Changing a minibinder against a BlaI/MecI/CopY family regulator

The target was a BlaI/MecI/CopY family transcriptional regulator from Verrucomicrobiae, possibly a single domain of it. Its site was mostly helical, a stretch of leucine, alanine and tryptophan side chains bordered by polar and charged ones.

Target sequence: MAGKPASSLTDNEWFLMNIVWELKRCAARDACKLAEERHGWAASTTKTYLSRLVEKGRLKATRIGNSFLYEPKSSLGASLREAADQLLEKMPGAFGGPLLAYMIGKTPLGADDVAALRKVLEEAEDDPDDGGGRP

Starting binder, 66 residues: SEFDGLSEEQTREAIELLEILLSFAKSVKEKFAGDPDIRQAAINFIHALQIAISQLKDHLEELEAQ

In silico complex, binder last:
Amino acid sequence: MAGKPASSLTDNEWFLMNIVWELKRCAARDACKLAEERHGWAASTTKTYLSRLVEKGRLKATRIGNSFLYEPKSSLGASLREAADQLLEKMPGAFGGPLLAYMIGKTPLGADDVAALRKVLEEAEDDPDDGGGRP
Amino acid sequence: SEFDGLSEEQTREAIELLEILLSFAKSVKEKFAGDPDIRQAAINFIHALQIAISQLKDHLEELEAQ
Repeated sequence: MAGKPASSLTDNEWFLMNIVWELKRCAARDACKLAEERHGWAASTTKTYLSRLVEKGRLKATRIGNSFLYEPKSSLGASLREAADQLLEKMPGAFGGPLLAYMIGKTPLGADDVAALRKVLEEAEDDPDDGGGRP
Repeated sequence: SEFDGLSEEQTREAIELLEILLSFAKSVKEKFAGDPDIRQAAINFIHALQIAISQLKDHLEELEAQ
């Protein structure tokens, strides 16, 4: 049975990822507060989605005392590039795909993303066939 | 925000480029509505784009308030 990889999120899961990216690290109560304020979610709903995002590999839960802190496993910029790559993989390739790849590669997203990209490019220069410095 | 390393000028440029990509992704979603895999990938890309644009606009407002 081939389900979508862990990178495929529902609308509600994307909403919660946005909150966690904004907070960077948060307890469940922090995410619950914003989700209630912005979308009207009950706290039980938000906690269910936090657990799902951990199971999907999109959040890391770290135990601090008797509580958990949640943080994204990947940056928003990295997640944006992954989503672009997945679209590129599925599109008919000749016309729209190369333009999309060029544009997303030229978009400045942040110092962490620049550093990650440089590391990948350095590995590719050493051995282009091994281009295995993929995120 | 992961965008803290961007200058005001870079933040504006990123917003402009991502809005162009968003328009393209919406066109792909419409044009390939009959292909569930392409449509779903376009929807995922649209979500990521919308979030990135929103956070970049918030970052730009922070920079302009300084």

The binder lay across this site with two helices and an N-terminal loop. Each mutant was made from, and compared with, the best design up to that point, the baseline. All structures and binding outcomes were computed predictions, and none was measured.

The predicted effect of I38E on binding was strongly negative. I38, on the binder's second helix, had rested against target K90, and with glutamate there the binder could not be placed reliably. An acid beside a lysine may look attractive, but the isoleucine was probably using the hydrocarbon part of that side chain, where a charge would be costly to bury.

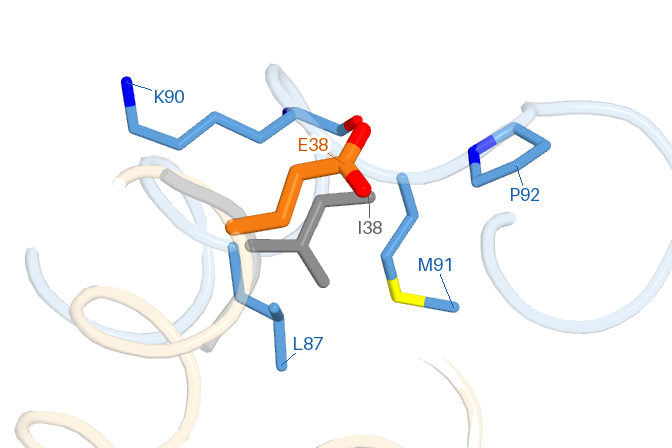
I38E near target L87, K90, M91 and P92, with the old side chain gray, the new one orange and target residues blue. In every panel, a dashed line is a polar contact in that particular model; the text follows the consensus of the predictions, so the two can differ.

F45I was expected to make a much poorer binder than the baseline. From the middle of the second helix, F45 had reached target L80, A83, A84, L87 and L100. The mutant had no convincing bound position, suggesting that a shorter, branched side chain could not cover this broad hydrophobic patch.

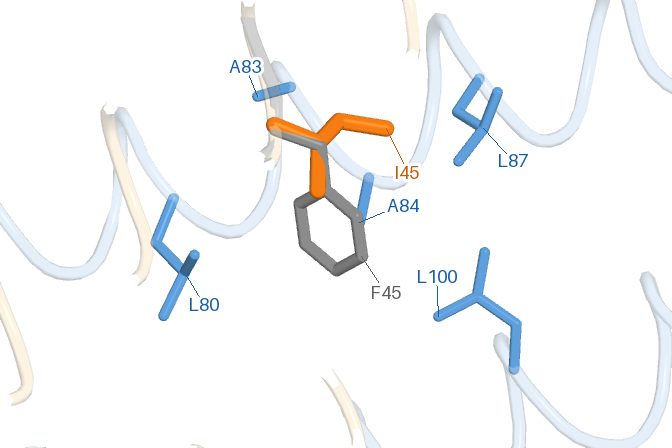
F45I overlaid on the earlier pose, among target L80, A83, A84, L87 and L100.

Relative to the baseline, H47I was predicted to bind worse. This second-helix histidine had hydrogen-bonded to target D11 and leaned on W14. Isoleucine met target N18 instead, and the binder shifted, with its I51 leaving target W14 and L76 and its L6 leaving target G110. That wider loss of packing may have been the cost.

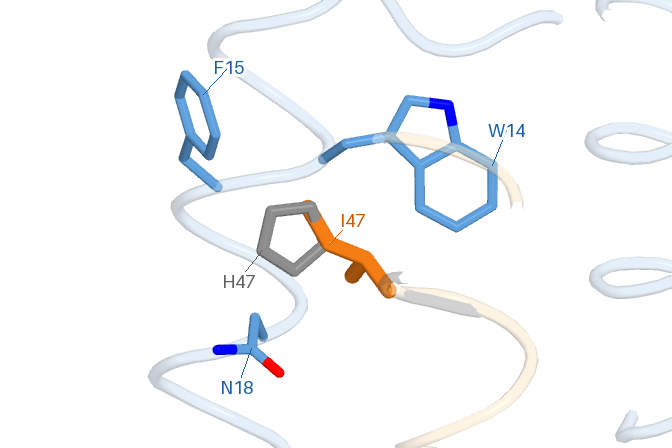
H47I in the mutant's pose, beside target W14, F15 and N18.

For F3Y with F45I, computed binding was far lower. F3, in the binder's N-terminal loop, had touched target L109, but no dependable complex emerged to show what tyrosine did there. F45I had been very damaging alone, so it could account for this result too.

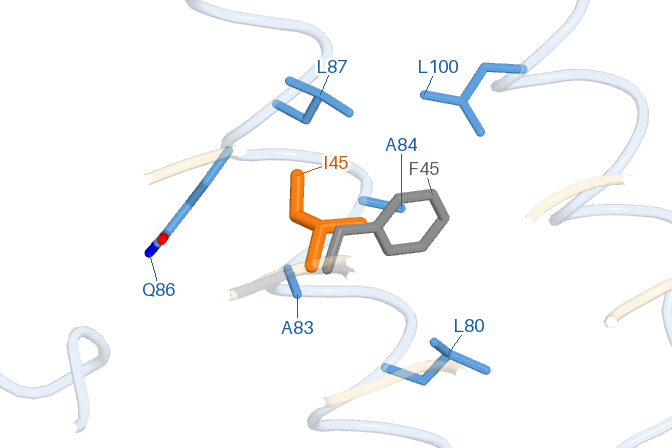
F45I from the double mutant, overlaid near target L80, A83, A84 and L87.

The modelled effect of Q40M was strongly negative. Q40, on the second helix, had only grazed target S8, yet replacing its polar amide with a greasy thioether left the binder without a credible placement. So slight a contact did not explain the loss.

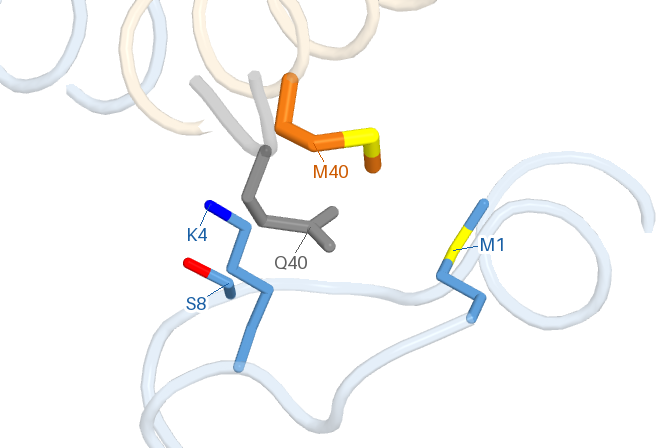
Q40M with target M1, K4 and S8.

I38V and L49M together gave what was predicted to be a far poorer binder. On the second helix, I38 had contacted target K90 and L49 had contacted target L80; where the mutant sat was uncertain. Both changes stayed hydrophobic, so shape perhaps mattered, valine being shorter and methionine more flexible, but neither could be blamed individually.

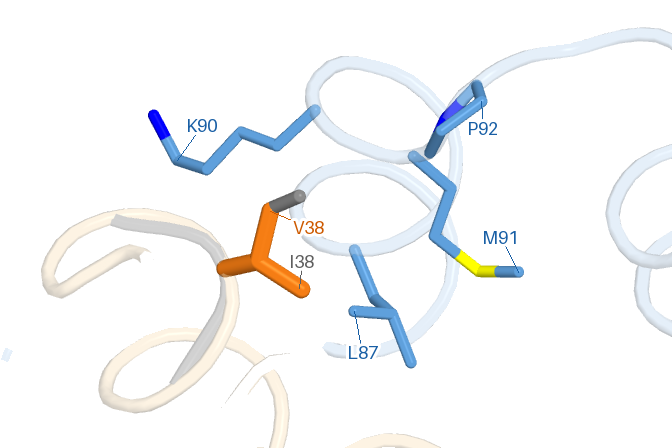
I38V overlaid on the earlier pose, near target L87, K90, M91 and P92.

Compared with the baseline, N44V was expected to bind much worse. Binder N44 had only brushed target S8, L9, W14 and A83, and the mutant could not be positioned with confidence. Valine lacks a hydrogen-bonding side chain and is not an ideal helix residue, but these faint contacts offered no clear cause.

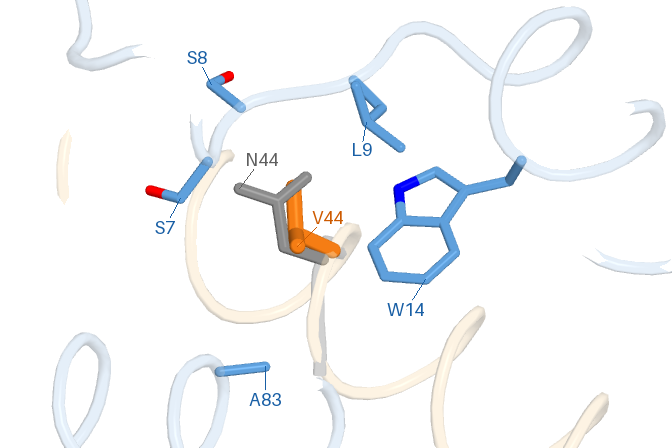
N44V overlaid near target S7, S8, L9, W14 and A83.

For F24G with A41E, predicted binding was lower. On the first helix, glycine gave up the contacts F24 had made with target M91, G96 and L100, although binder V28 now reached M91. On the second, E41 kept alanine's contacts with target L87 and K90 and added Q86. Either the missing ring or a charge beside a leucine could have been responsible.

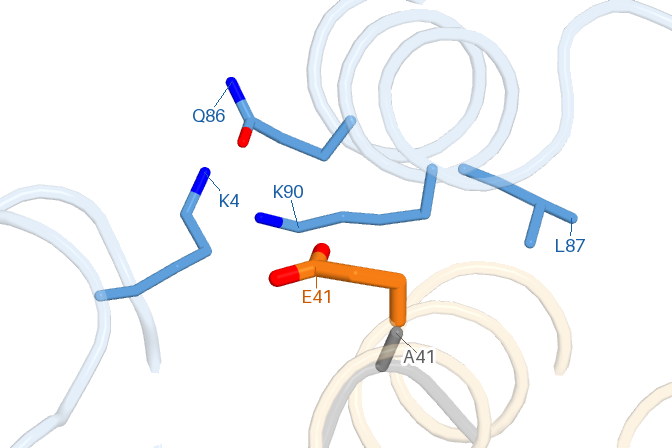
A41E with target K4, Q86, L87 and K90.

The computed effect of A14Y with A48L was positive. A14, on the first helix, had made no consistent contact, whereas tyrosine reached target P108. On the second helix, L48 kept target W14 and L80 and added W21 and S79. Binder F24 also gained target L99, and binder V28 gained target M91. The larger side chains plausibly filled unused space, though their shares were not separated. Both entered the baseline.

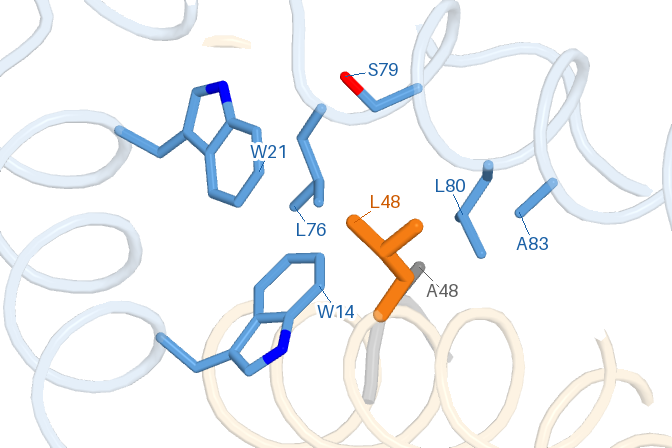
A48L among target W14, W21, L76, S79, L80 and A83.

I38L with F45W was modelled as a poorer binder than this new baseline. L38 touched target M91 as well as K90. W45 hydrogen-bonded to the backbone of target L80 but gave up packing against L80 and M103. Binder L21 also lost target L99 and M103, and binder H47 its bond to target D11. The bulkier ring may have disturbed the fit, although I38L could have contributed.

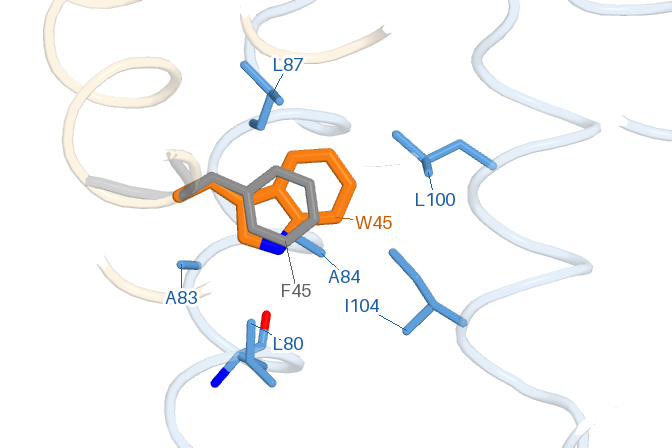
F45W in the mutant's pose, with target L80, A83, A84, L87, L100 and I104.

Relative to the baseline, I20K with L21H was predicted to bind better. Both lay on the first helix. Position 20 had no lasting target contact before or after, while H21 kept target M103 but lost L99, as did binder F24. The contacts did not explain the gain, though lysine may have suited an exposed position better than isoleucine. Both changes were carried forward.

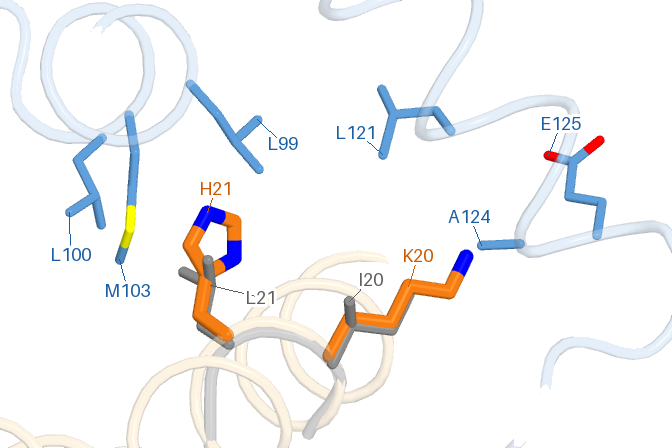
L21H and I20K with target L99, L100, M103, L121, A124 and E125.

For L48I, computed binding was about steady. Isoleucine retained target W14, S79 and L80 but not W21. Target L80 gained binder A52 and lost binder F45, and the bond from binder H47 to target D11 disappeared. Similar hydrophobic bulk apparently sufficed here, and the baseline kept leucine.

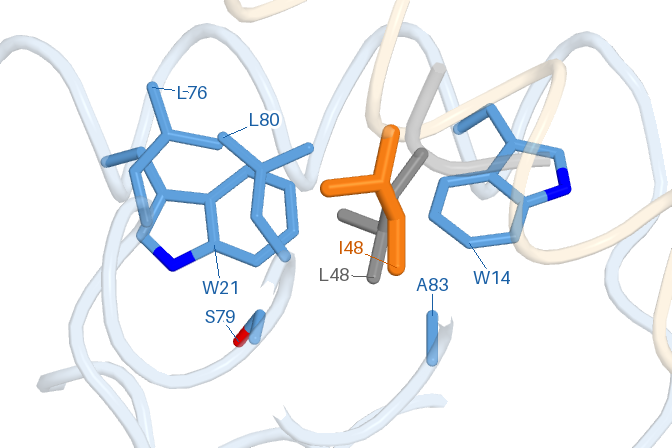
L48I among target W14, W21, S79 and L80.

The predicted effect of L18W with N44H was negative. On the first helix, position 18 merely traded a glancing contact with target L80 for one with M103. H44 engaged target D11, W14 and F15, and the binder moved. Its V28 and A42 gained target L87 and its Q40 gained target D11, but its H47 lost the D11 bond and W14 contact, and its I51 left target L76. The new histidine may have displaced its neighbour, though neither change was tested alone.

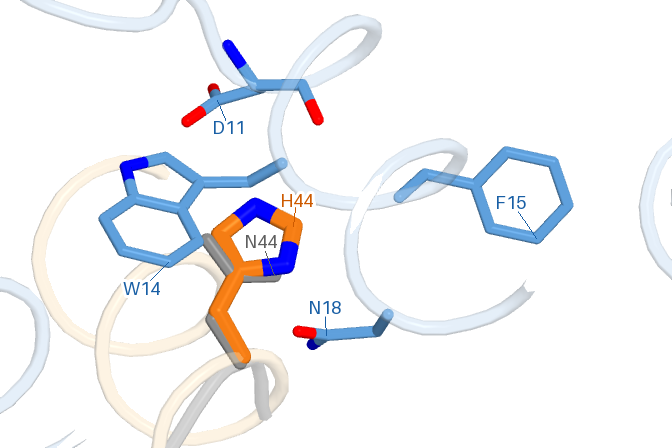
N44H in the mutant's pose, beside target D11, W14, F15 and N18.

Q40R with L48A was expected to make a much poorer binder. Q40 had skimmed target S7 and S8, and arginine found no steady partner. Alanine at 48 kept target W14 and L80 but surrendered W21 and S79, while binder N44 gained a hydrogen bond to W14. This fitted a preference for bulk at 48, but Q40M had already shown that position 40 was sensitive too.

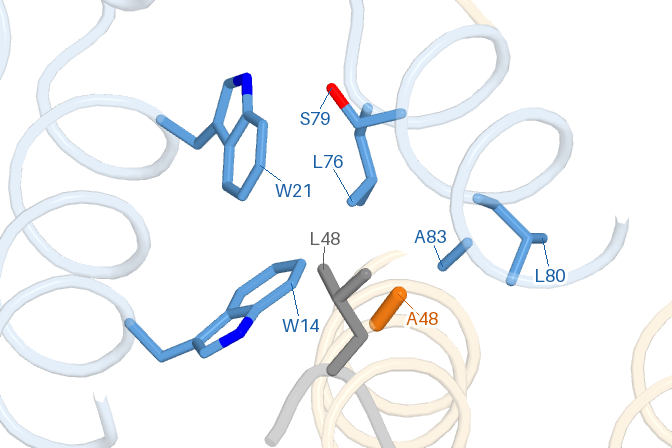
L48A among target W14, W21, S79 and L80.

Against the baseline, F45L was predicted to bind worse. Leucine still touched target A83 and A84 but no longer reached L80 or L100. New contacts elsewhere, including binder H21 with target L99 and binder V28 with target L87, did not compensate. As with isoleucine, an aliphatic side chain seemed too small to replace the ring.

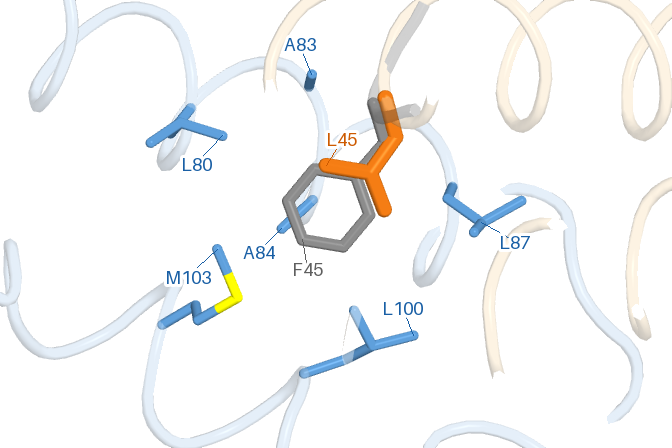
F45L with target L80, A83, A84, L87, L100 and M103.

For H47D, modelled binding was higher. Aspartate abandoned the histidine's bond to target D11 and its contact with W14, and only grazed N18. Binder N44 took over the bond to D11, with binder Q40 alongside, and binder A42 met target L87, while bonds from binder E2 to target G77 and binder Q55 to target N18 were lost. H47I had also removed the histidine, so removal alone was not the benefit. Perhaps a small acid, repelled by target D11, favored the new arrangement. H47D joined the baseline.

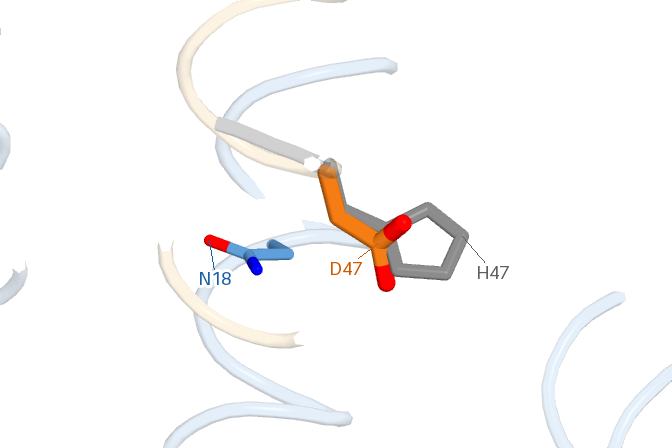
H47D in the mutant's pose, beside target N18.

The computed effect of I51L was strongly negative. I51, late in the second helix, had lain against target N18, W21 and E22, and leucine kept only the last two. Target N18 also lost its contact with binder L48 and a backbone hydrogen bond with binder N44. Isoleucine's branching close to the main chain may have helped seat this whole stretch.

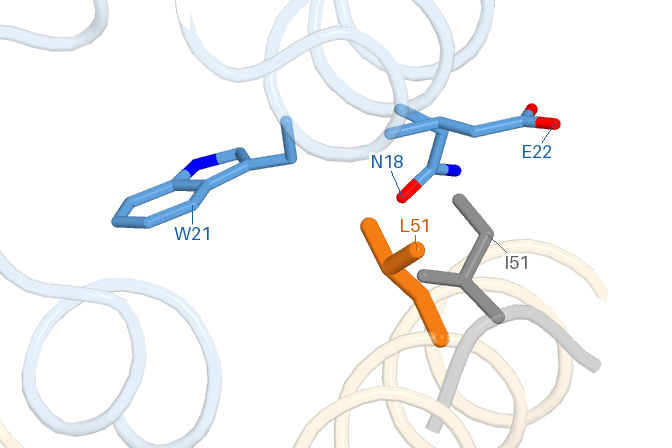
I51L with target N18, W21 and E22.

E2L with Q55G gave a far poorer predicted binder than the baseline. In the N-terminal loop, L2 still touched target W21 and L76 but lost S75 and glutamate's bond to the L76 backbone. On the second helix, G55 lost glutamine's bond to the backbone of target W21 and its contact with K24. Either missing bond could have mattered, as could glycine loosening the helix.

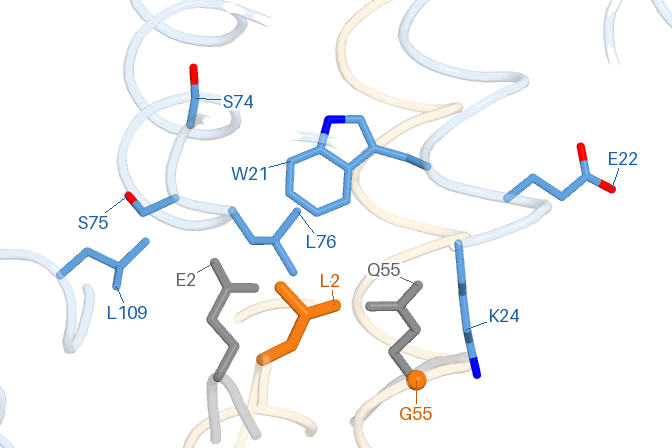
E2L and Q55G with target W21, K24, S75 and L76.

The best design overall carried A14Y, I20K, L21H, H47D and A48L. It was predicted to bind far better than the start, with a confidently modelled interface.

Final sequence: SEFDGLSEEQTREYIELLEKHLSFAKSVKEKFAGDPDIRQAAINFIDLLQIAISQLKDHLEELEAQ

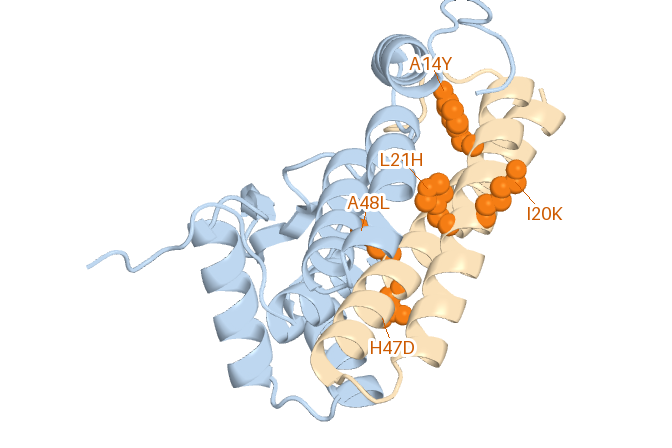
The final complex, with the target pale blue, the binder pale orange and side chains that differ from the start as orange spheres.

The predictions favored a closely fitted hydrophobic face on the binder's second helix: phenylalanine at 45 over target L80, A83 and A84, leucine or isoleucine at 48 near target S79 and L80, isoleucine at 51 against target N18 and W21, and isoleucine at 38 beside target K90. On the first helix, the best design had Y14 on target P108, H21 and F24 by target L99, and lysine at 20, although the evidence for these came only from paired changes.

Around that face, the predictions favored polar binder residues: Q40 and N44 at target D11, aspartate at 47, and, less certainly, E2 and Q55 bonding to the target backbone. They argued against a negative charge at 38, the hydrophobic replacements tried at 40, 44 and 47, a smaller side chain at 45, and even as modest a change of shape as leucine at 51.